The target was a cupin type-2 domain-containing protein.

Target sequence: MDFIPVNETVKTPAERFTGDVYLTMIKTPEPPSRLVASLVRFTPGARTNWHSHAVGQTLHVTEGAGLVVNRDGQVIRMRAGDTVWTPPGEEHWHGGTNTNCMSHLAMLEGPEEGGDGTTWLEPVTDDQYRTAHDA

Starting nanobody sequence: EVQLVESGGGVVQPGGSLRLSCAASGSTFSPNYMYWYRQAAGIERELIATISKEGKTTYVDSVKGRFTISRDNSENTMYLQMNSLRAEDTGLYYCAALYYDILNVGFYWGQGTLVTVSS

Backbone model:
């Protein structure tokens, strides 16, 4: 077994996120595992682009409150201690509330069949965010 | 868009040797991990060797001591030196590669190269 030192926190790219979002890699893949685990921190109003995961993604909130939204307009509100599963292929976005920061673990894995584990799509507009946030 | 191309397969006598190559392209950086798999007719694909970007290797018991995986990060190429080949080593040999970045992990397959060990 190995101790993994705390990795550097980086700002996520503006091409994939709206607002200021910071990520710390918790675990990188190590064969035969294809798991990536990250701690992701959202400032108020910050969120991902629309995206999907080939093998799904588990989100576990560690601090604050946030939301997960799919193309059908379903909104799941989550807070510290909550877990949300986004199934394979489901296009969704997630982010914090417009008033406070939110942090979550993100756990996802590489597809054994091949290809990228994540498909990034368009940014979430302010109107889309407000509609889901206030729903 | 990562592409993997294997080469070096062929027909060889028992006890002989072959060297397989796998060239990776389409990424701005070397794969975090590269792999050799093999698949005999009617059998599930088996992972046989792995190598990290840093050169850390693993092998399954059936090939340990006979096969050597290596890679050249400047050429984005991985190799499998196969010695003391046996009839049981016959099959399609696939290269695979794993990349990861922010909230993504990608895994990619080559098309395979055939190795036949027969007298």
């Amino acid at each position: 077994m190995d101790f993994i030192p705390v990795n550097e926190t980086v700002k996520t790219p503006a091409e994939r996120f709206t607002g200021d979002v910071y990520l710390t890699m918790i675990k990188t893949p190590e064969p035969p595992s294809r798991l990536v685990a990250s701690l992701v921190r959202f400032t108020p109003g910050a969120r991902t682009n629309w995206h999907s995961h080939a093998v799904g993604q588990t989100l576990h909130v560690t601090e604050g409150a946030g939301l997960v939204v799919n193309r059908d307009g379903q909104v799941i509100r989550m807070r510290a201690g909550d877990t949300v599963w986004t199934p394979p292929g489901e296009e969704h976005w997630h982010g914090g509330t417009n008033t406070n920061c939110m942090s979550h673990l993100a756990m996802l894995e590489g597809p054994e069949e091949g290809g990228d584990g994540t498909t990034w799509l368009e940014p979430v507009t302010d109107d889309q965010y407000r509609t889901a946030h206030d729903a | 868009e990562v592409q993997l191309v294997e080469s070096g397969g062929g027909v060889v006598q028992p006890g002989g040797s072959l060297r397989l190559s796998c060239a990776a392209s389409g990424s701005t950086f070397s794969p975090n991990y590269m792999y050799w798999y093999r698949q005999a007719a009617g059998i599930e694909r088996e992972l046989i060797a792995t190598i990290s970007k840093e050169g850390k290797t693993t092998y399954v018991d059936s090939v340990k001591g006979r096969f050597t995986i290596s890679r050249d990060n400047s050429e984005n190429t991985m190799y499998l030196q196969m010695n003391s080949l046996r009839a049981e080593d016959t099959g399609l040999y696939y290269c695979a590669a794993l990349y990861y970045d922010i909230l993504n992990v990608g895994f990619y397959w080559g098309q395979g190269t055939l190795v036949t060990v027969s007298s």

All structures and outcomes described here were predicted by computer, and none was tested in the laboratory.

## Variant 1: Y35R

Binder Y35, in CDR1, rested against target P31 and was changed to arginine. The variant ranked worse than the starting design, which remained the running best. Arginine still met P31, but nearby binder Y33 lost its packing on that proline and its hydrogen bond to the target P29 backbone. A flexible, charged side chain probably supported this patch less well than an aromatic ring.

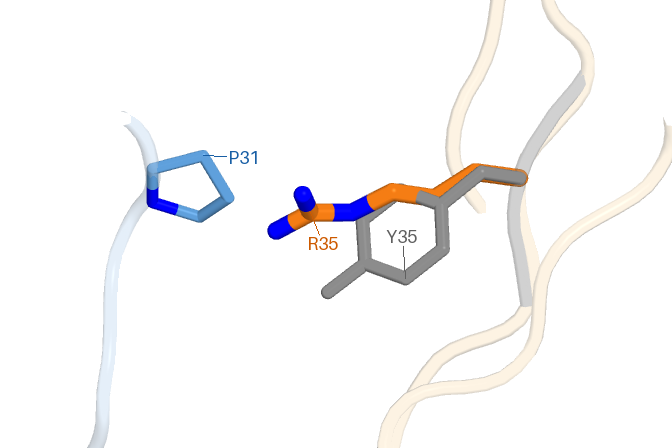
Y35R beside target P31, with the old side chain in gray, the new one in orange and the target in blue. Here and below, any dashes link polar atoms that lie close in one sampled model; the text counts only contacts that most of the models share.

## Variant 2: D101T

Threonine replaced binder D101, a CDR3 residue that formed a salt bridge with target R16. This variant outperformed the starting design in silico and became the running best. T101 made no lasting target contact, but binder I102 gained packing on target V10 and M25, and binder L103 on target P13. Giving up the salt bridge may have let these hydrophobic neighbors settle more favorably, despite some lost contact with target T118.

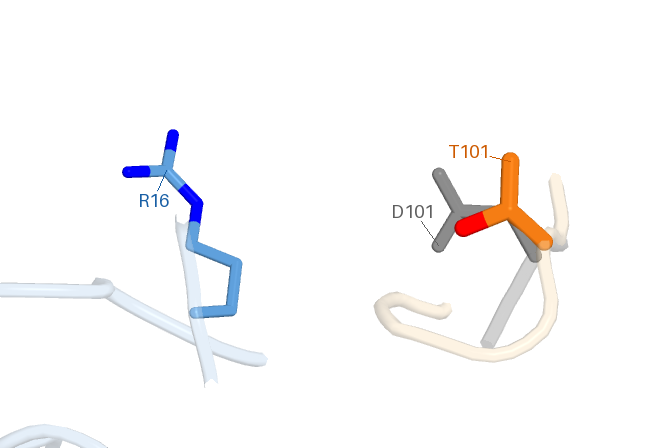
D101T shown with target R16.

## Variant 3: T50I

In CDR2, binder T50 lay against target P31 and was changed to isoleucine. Predicted affinity was higher, and T50I joined D101T in the running best. I50 touched the same proline, while the salt bridge between binder K56 and target E30 disappeared. The nonpolar proline ring probably favored the larger hydrocarbon surface.

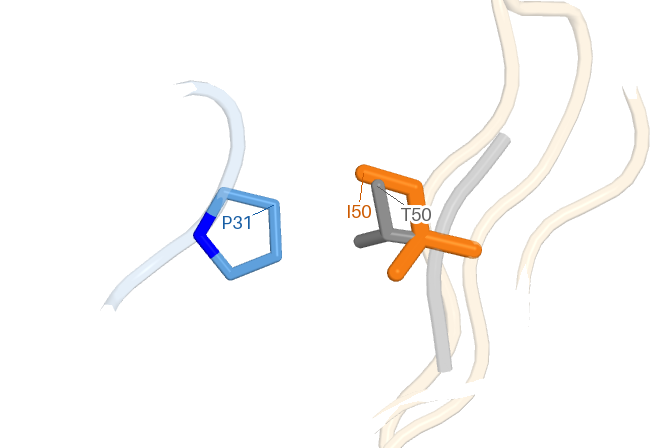
T50I shown with target P31.

## Variant 4: L98W/G106L/F107S

Three CDR3 positions changed together. Binder L98 had contacted target P29 and R34, binder G106 had grazed target G115 to G117, and binder F107 had leaned on target R34 and E112. The variant ranked far worse than the running best. It could not be placed reliably on the target, so its contacts offered no explanation. Crowding at 98 and 106 and the missing ring at 107 were all plausible causes.

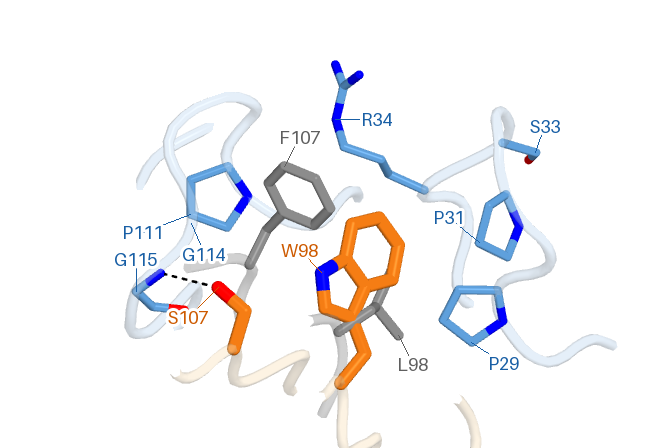
F107S and L98W among target residues including P29, R34 and G115.

## Variant 5: Y99R

Binder Y99, although in CDR3, had no consistent contact with the target. Replacing it with arginine left predicted affinity about the same, and the running best was kept. R99 also found no steady partner, which probably explained the tolerance.

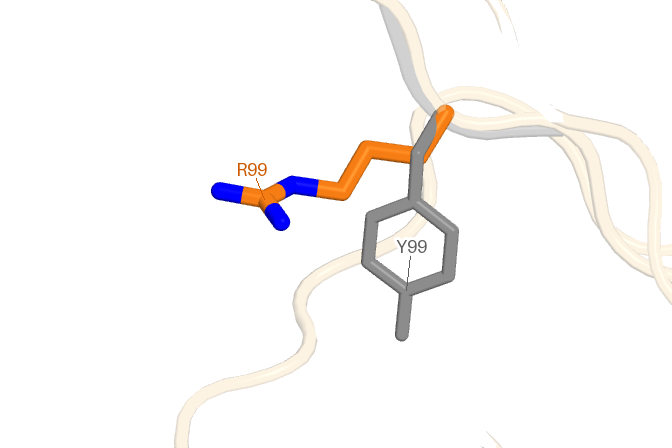
Y99R, with no target residue near enough to draw.

## Variant 6: T28D/K53D/Y99R

Y99R was next combined with aspartates at binder T28 in CDR1 and K53 in CDR2. None of the original residues had steadily touched the target. The combination ranked better, and all three substitutions entered the running best. The new residues made no steady contacts either, leaving the gain unexplained. Because Y99R alone had been neutral, the aspartates may have contributed, perhaps through charge or loop conformation, but neither was tested separately.

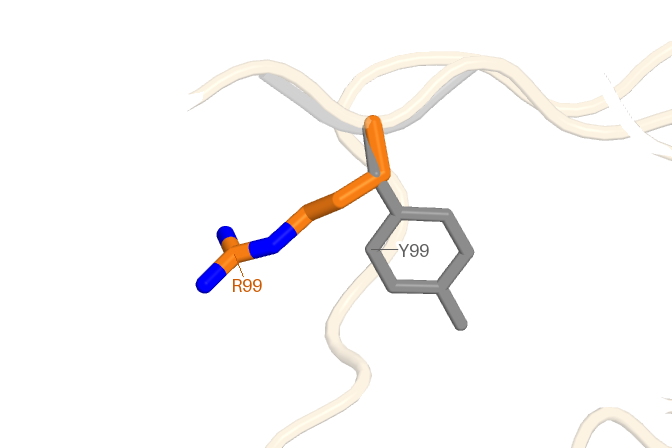
Y99R within the triple substitution, with no target residue in drawing range.

## Variant 7: S30N/I50T/D53I

This variant restored threonine at binder position 50, where isoleucine had covered target P31. It also altered binder S30 in CDR1 and D53 in CDR2, neither a regular contact. It underperformed the running best in silico and was set aside. T50 still reached the proline, while N30 and I53 had no steady partners. Reversing the favorable T50I was a likely cause, although the other substitutions could have contributed.

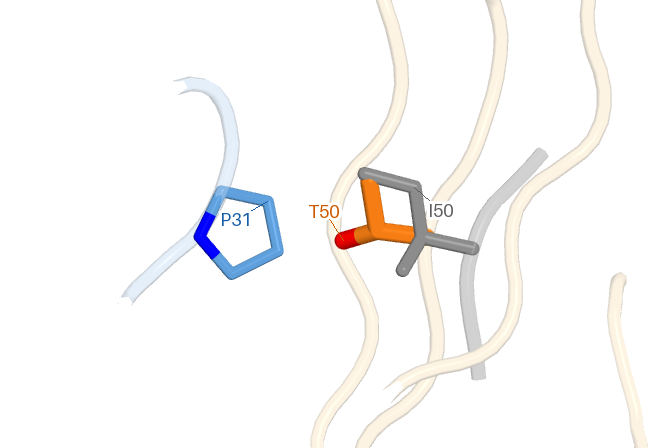
I50T shown with target P31.

## Variant 8: G106Q

Glutamine was introduced at binder G106, where CDR3 brushed past target P111 and G115 to G117. Predicted affinity was far lower than for the running best. Q106 packed against target D116 and hydrogen-bonded to it, while binder N104 lost its packing there. Glycine's small size or backbone freedom apparently mattered more than the added hydrogen bond.

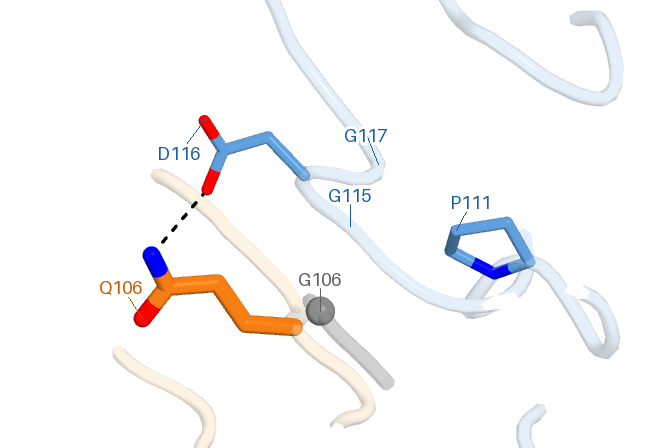
G106Q shown with target P111, G115, D116 and G117.

## Variant 9: E54D

Binder E54, a CDR2 residue without a stable target contact, was shortened to aspartate. The ranking was essentially unchanged, and the substitution was not kept. D54 likewise had no partner, though binder Y33 picked up contact with target E30. Preserving the charge at a noncontacting position presumably disturbed little.

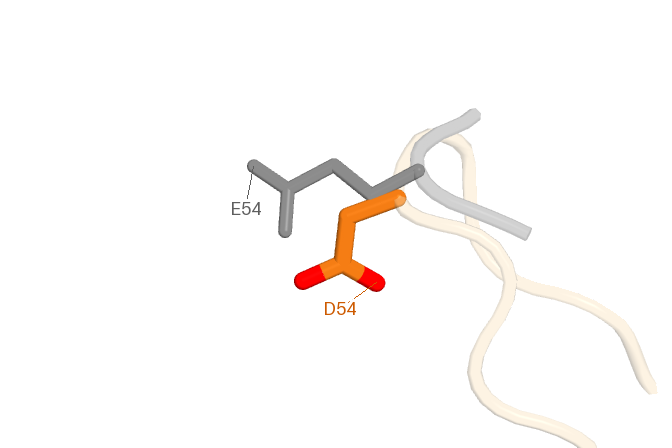
E54D, with no target residue close enough to show.

## Variant 10: L98Q/F107L/Y108L

These substitutions affected both ends of CDR3. Binder L98 had touched target P29 and R34, binder F107 target R34, P111 and E112, and binder Y108 target G115 and D116. The variant ranked far below the running best. No dependable binding arrangement emerged. Removing two aromatic rings while making position 98 polar probably cost too much packing, but the effects could not be separated.

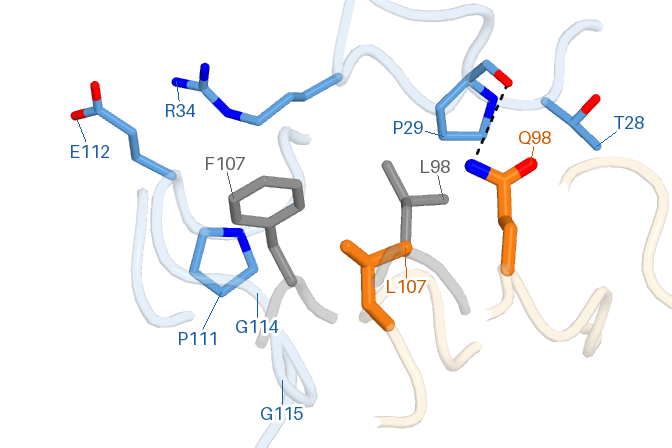
F107L and L98Q among target residues including P29, R34, P111 and E112.

## Variant 11: I50Y

Tyrosine took the place of binder I50, which sat against target P31. The variant ranked about level with the running best, so isoleucine stayed. Y50 packed on the proline and added a hydrogen bond to its backbone, without evident benefit. Together with T50I, this suggested that the position mainly needed enough nonpolar surface, whether aliphatic or aromatic.

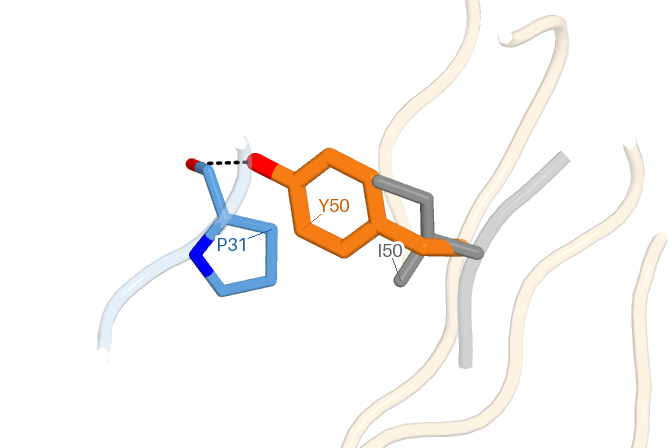
I50Y shown with target P31.

## Variant 12: Y108M

Binder Y108 in CDR3 lay on target G115 and hydrogen-bonded to target D116. With methionine in its place, predicted affinity fell far below that of the running best. M108 held neither contact, and binder F107 lost its packing on target P111. Tyrosine probably suited this loop because its flat ring could rest on glycine while its hydroxyl offered a hydrogen bond.

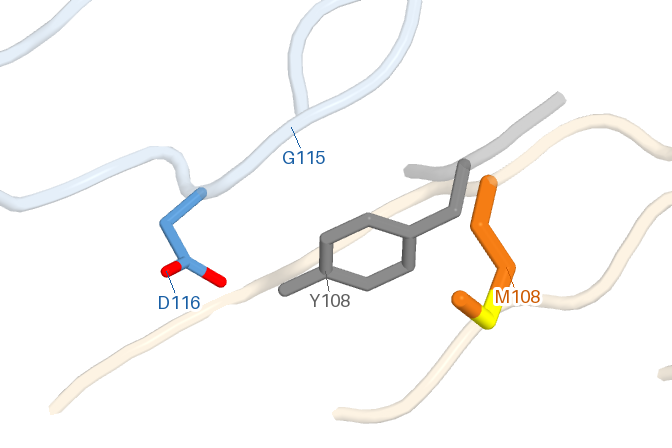
Y108M shown with target G115 and D116.

## Variant 13: V105H

Histidine replaced binder V105, a CDR3 residue nestled among target V36, L108, E109 and G110, with its backbone bonded to that of target G117. The variant greatly underperformed the running best in silico. Its position on the target was too uncertain for contacts to be assigned. A larger, polar ring probably could not fit the compact, partly hydrophobic site.

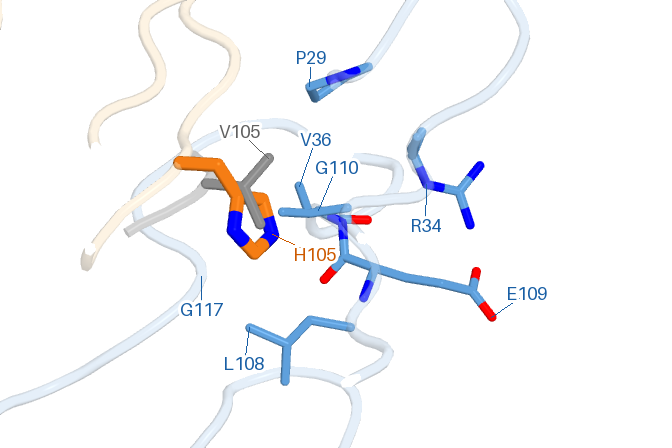
V105H among target residues including V36, L108, E109 and G110.

## Variant 14: L98D

Binder L98, which packed against target P29 and R34, became aspartate. The result ranked far worse than the running best. D98 only skimmed P29 and formed no salt bridge with R34, and binder F107 lost packing on target P111 and E112. Despite the nearby arginine, the site seemed to need hydrophobic bulk, which may also have helped position F107.

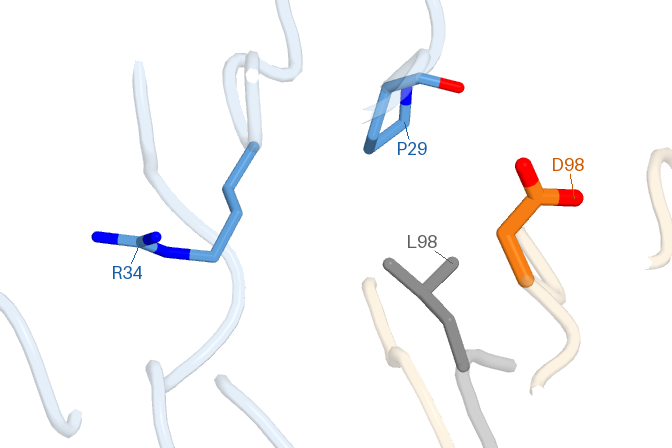
L98D shown with target P29 and R34.

## Variant 15: N104S

Serine was substituted for binder N104 in CDR3, which hydrogen-bonded to target D116 and the backbone of target G117 and T118. Predicted affinity was lower than for the running best. S104 bonded only to T118, and the backbone hydrogen bond of binder L103 shifted from target W120 to T118. The short hydroxyl side chain apparently could not bridge the target loop as the amide had.

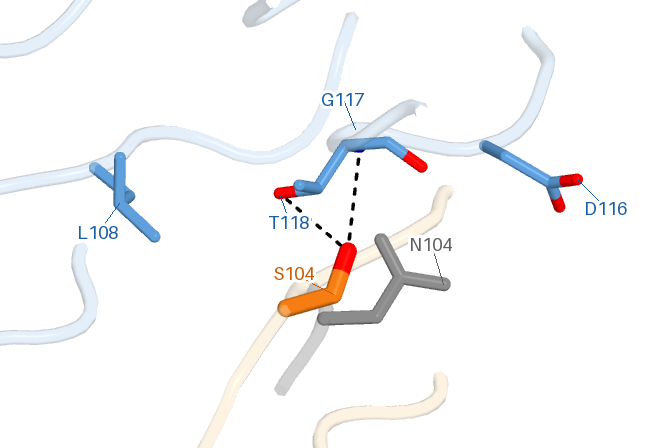
N104S shown with target L108, D116, G117 and T118.

## Variant 16: Y100G/L103G/F107L

Three CDR3 side chains were reduced. Binder Y100 had covered target M25, T28 and P29, binder L103 target P13, R16, F17 and W120, and binder F107 target R34, P111 and E112. The variant underperformed the running best in silico by a wide margin. G100 made only glancing contacts, G103 offered just a backbone hydrogen bond to target T118, and L107 packed on target G114 instead. Lost hydrophobic packing was the likely cause, though no single substitution could be blamed.

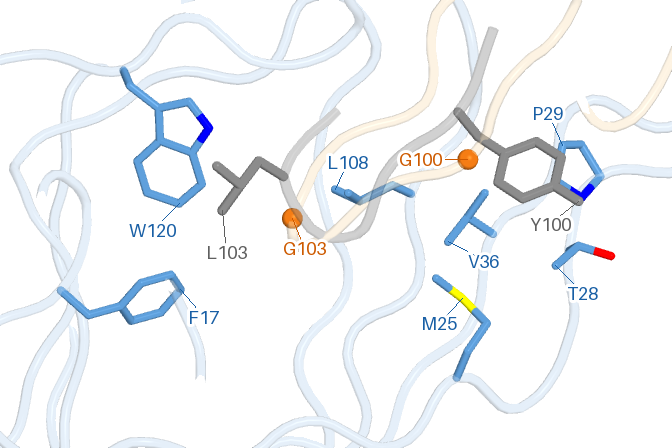
L103G and Y100G among target residues including F17, M25, P29 and W120.

## Variant 17: Y100G/L103I/G106R

Here glycine replaced binder Y100, which touched target M25, T28 and P29, and isoleucine replaced binder L103 beside target F17 and W120. Arginine replaced binder G106, which lightly touched the loop around target D116. Predicted affinity was far lower than for the running best. The modelled complex was too uncertain to interpret. Filling position 106 was a plausible cause, given G106Q, but the other substitutions may have added to the loss.

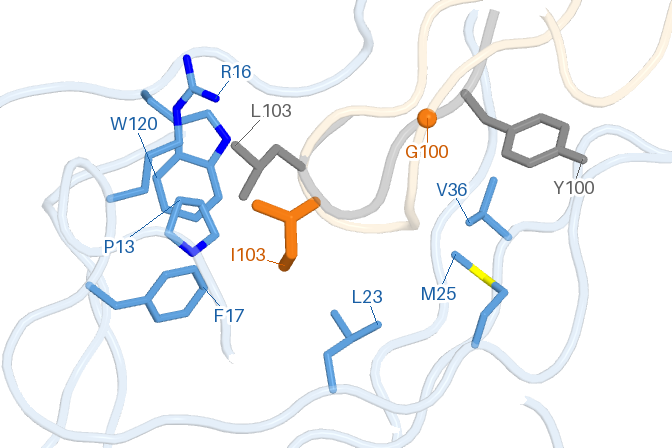
L103I and Y100G among target residues including P13, F17, M25 and W120.

## Variant 18: Y35Q/L98W/L103N

These substitutions spanned CDR1 and CDR3. Binder Y35 had contacted target P31, binder L98 target P29 and R34, and binder L103 target P13, R16, F17 and W120. The variant ranked far worse than the running best. W98 additionally reached target P31 and G110, and Q35 still met P31. N103 hydrogen-bonded to target Q57 but kept only W120 among its packing partners, while binder N104 lost hold of target D116. A polar amide in a largely hydrophobic site may have outweighed the new contacts, although its effect was not isolated.

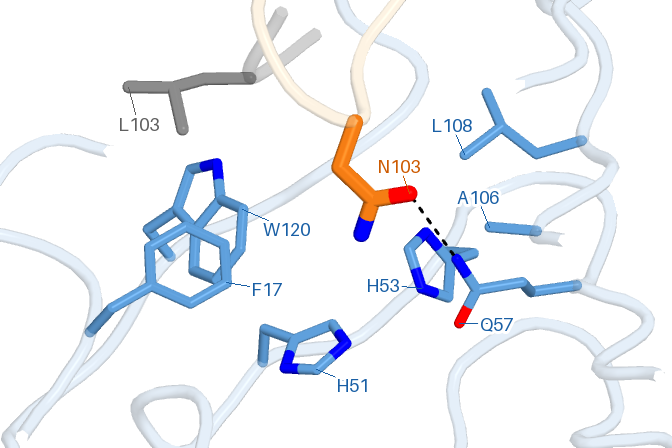
L103N among target residues including F17, Q57 and W120.

## The final design and what the predictions favored

The best design overall was variant 6, which carried T28D/T50I/K53D/Y99R/D101T. It ranked far better than the starting nanobody, and its interface was predicted with confidence.

Final sequence: EVQLVESGGGVVQPGGSLRLSCAASGSDFSPNYMYWYRQAAGIERELIAIISDEGKTTYVDSVKGRFTISRDNSENTMYLQMNSLRAEDTGLYYCAALRYTILNVGFYWGQGTLVTVSS

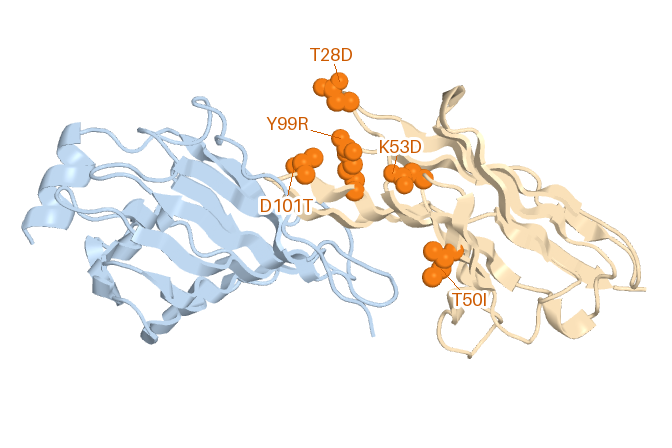
The final complex, with the target in pale blue, the binder in pale orange and side chains differing from the start as orange spheres.

Binder CDR3 carried most of the modelled interface. Single substitutions supported keeping hydrophobic leucine at 98, a bridging asparagine at 104, compact valine at 105, glycine at 106 and tyrosine at 108. Binder Y100, L103 and F107 supplied further hydrophobic packing, although they were changed only in combinations, and the case for I102 rested on its contacts alone. Around target P31, the predictions favored tyrosine over arginine at binder position 35, and isoleucine or tyrosine at 50.

Room for improvement lay beside or outside this core, in threonine rather than aspartate at binder position 101, more nonpolar surface at 50, and the combined substitutions at 28, 53 and 99. The predictions argued against putting charged or polar groups into the packing sites, enlarging binder positions 105 or 106, or sacrificing a close fit for an extra hydrogen bond or salt bridge.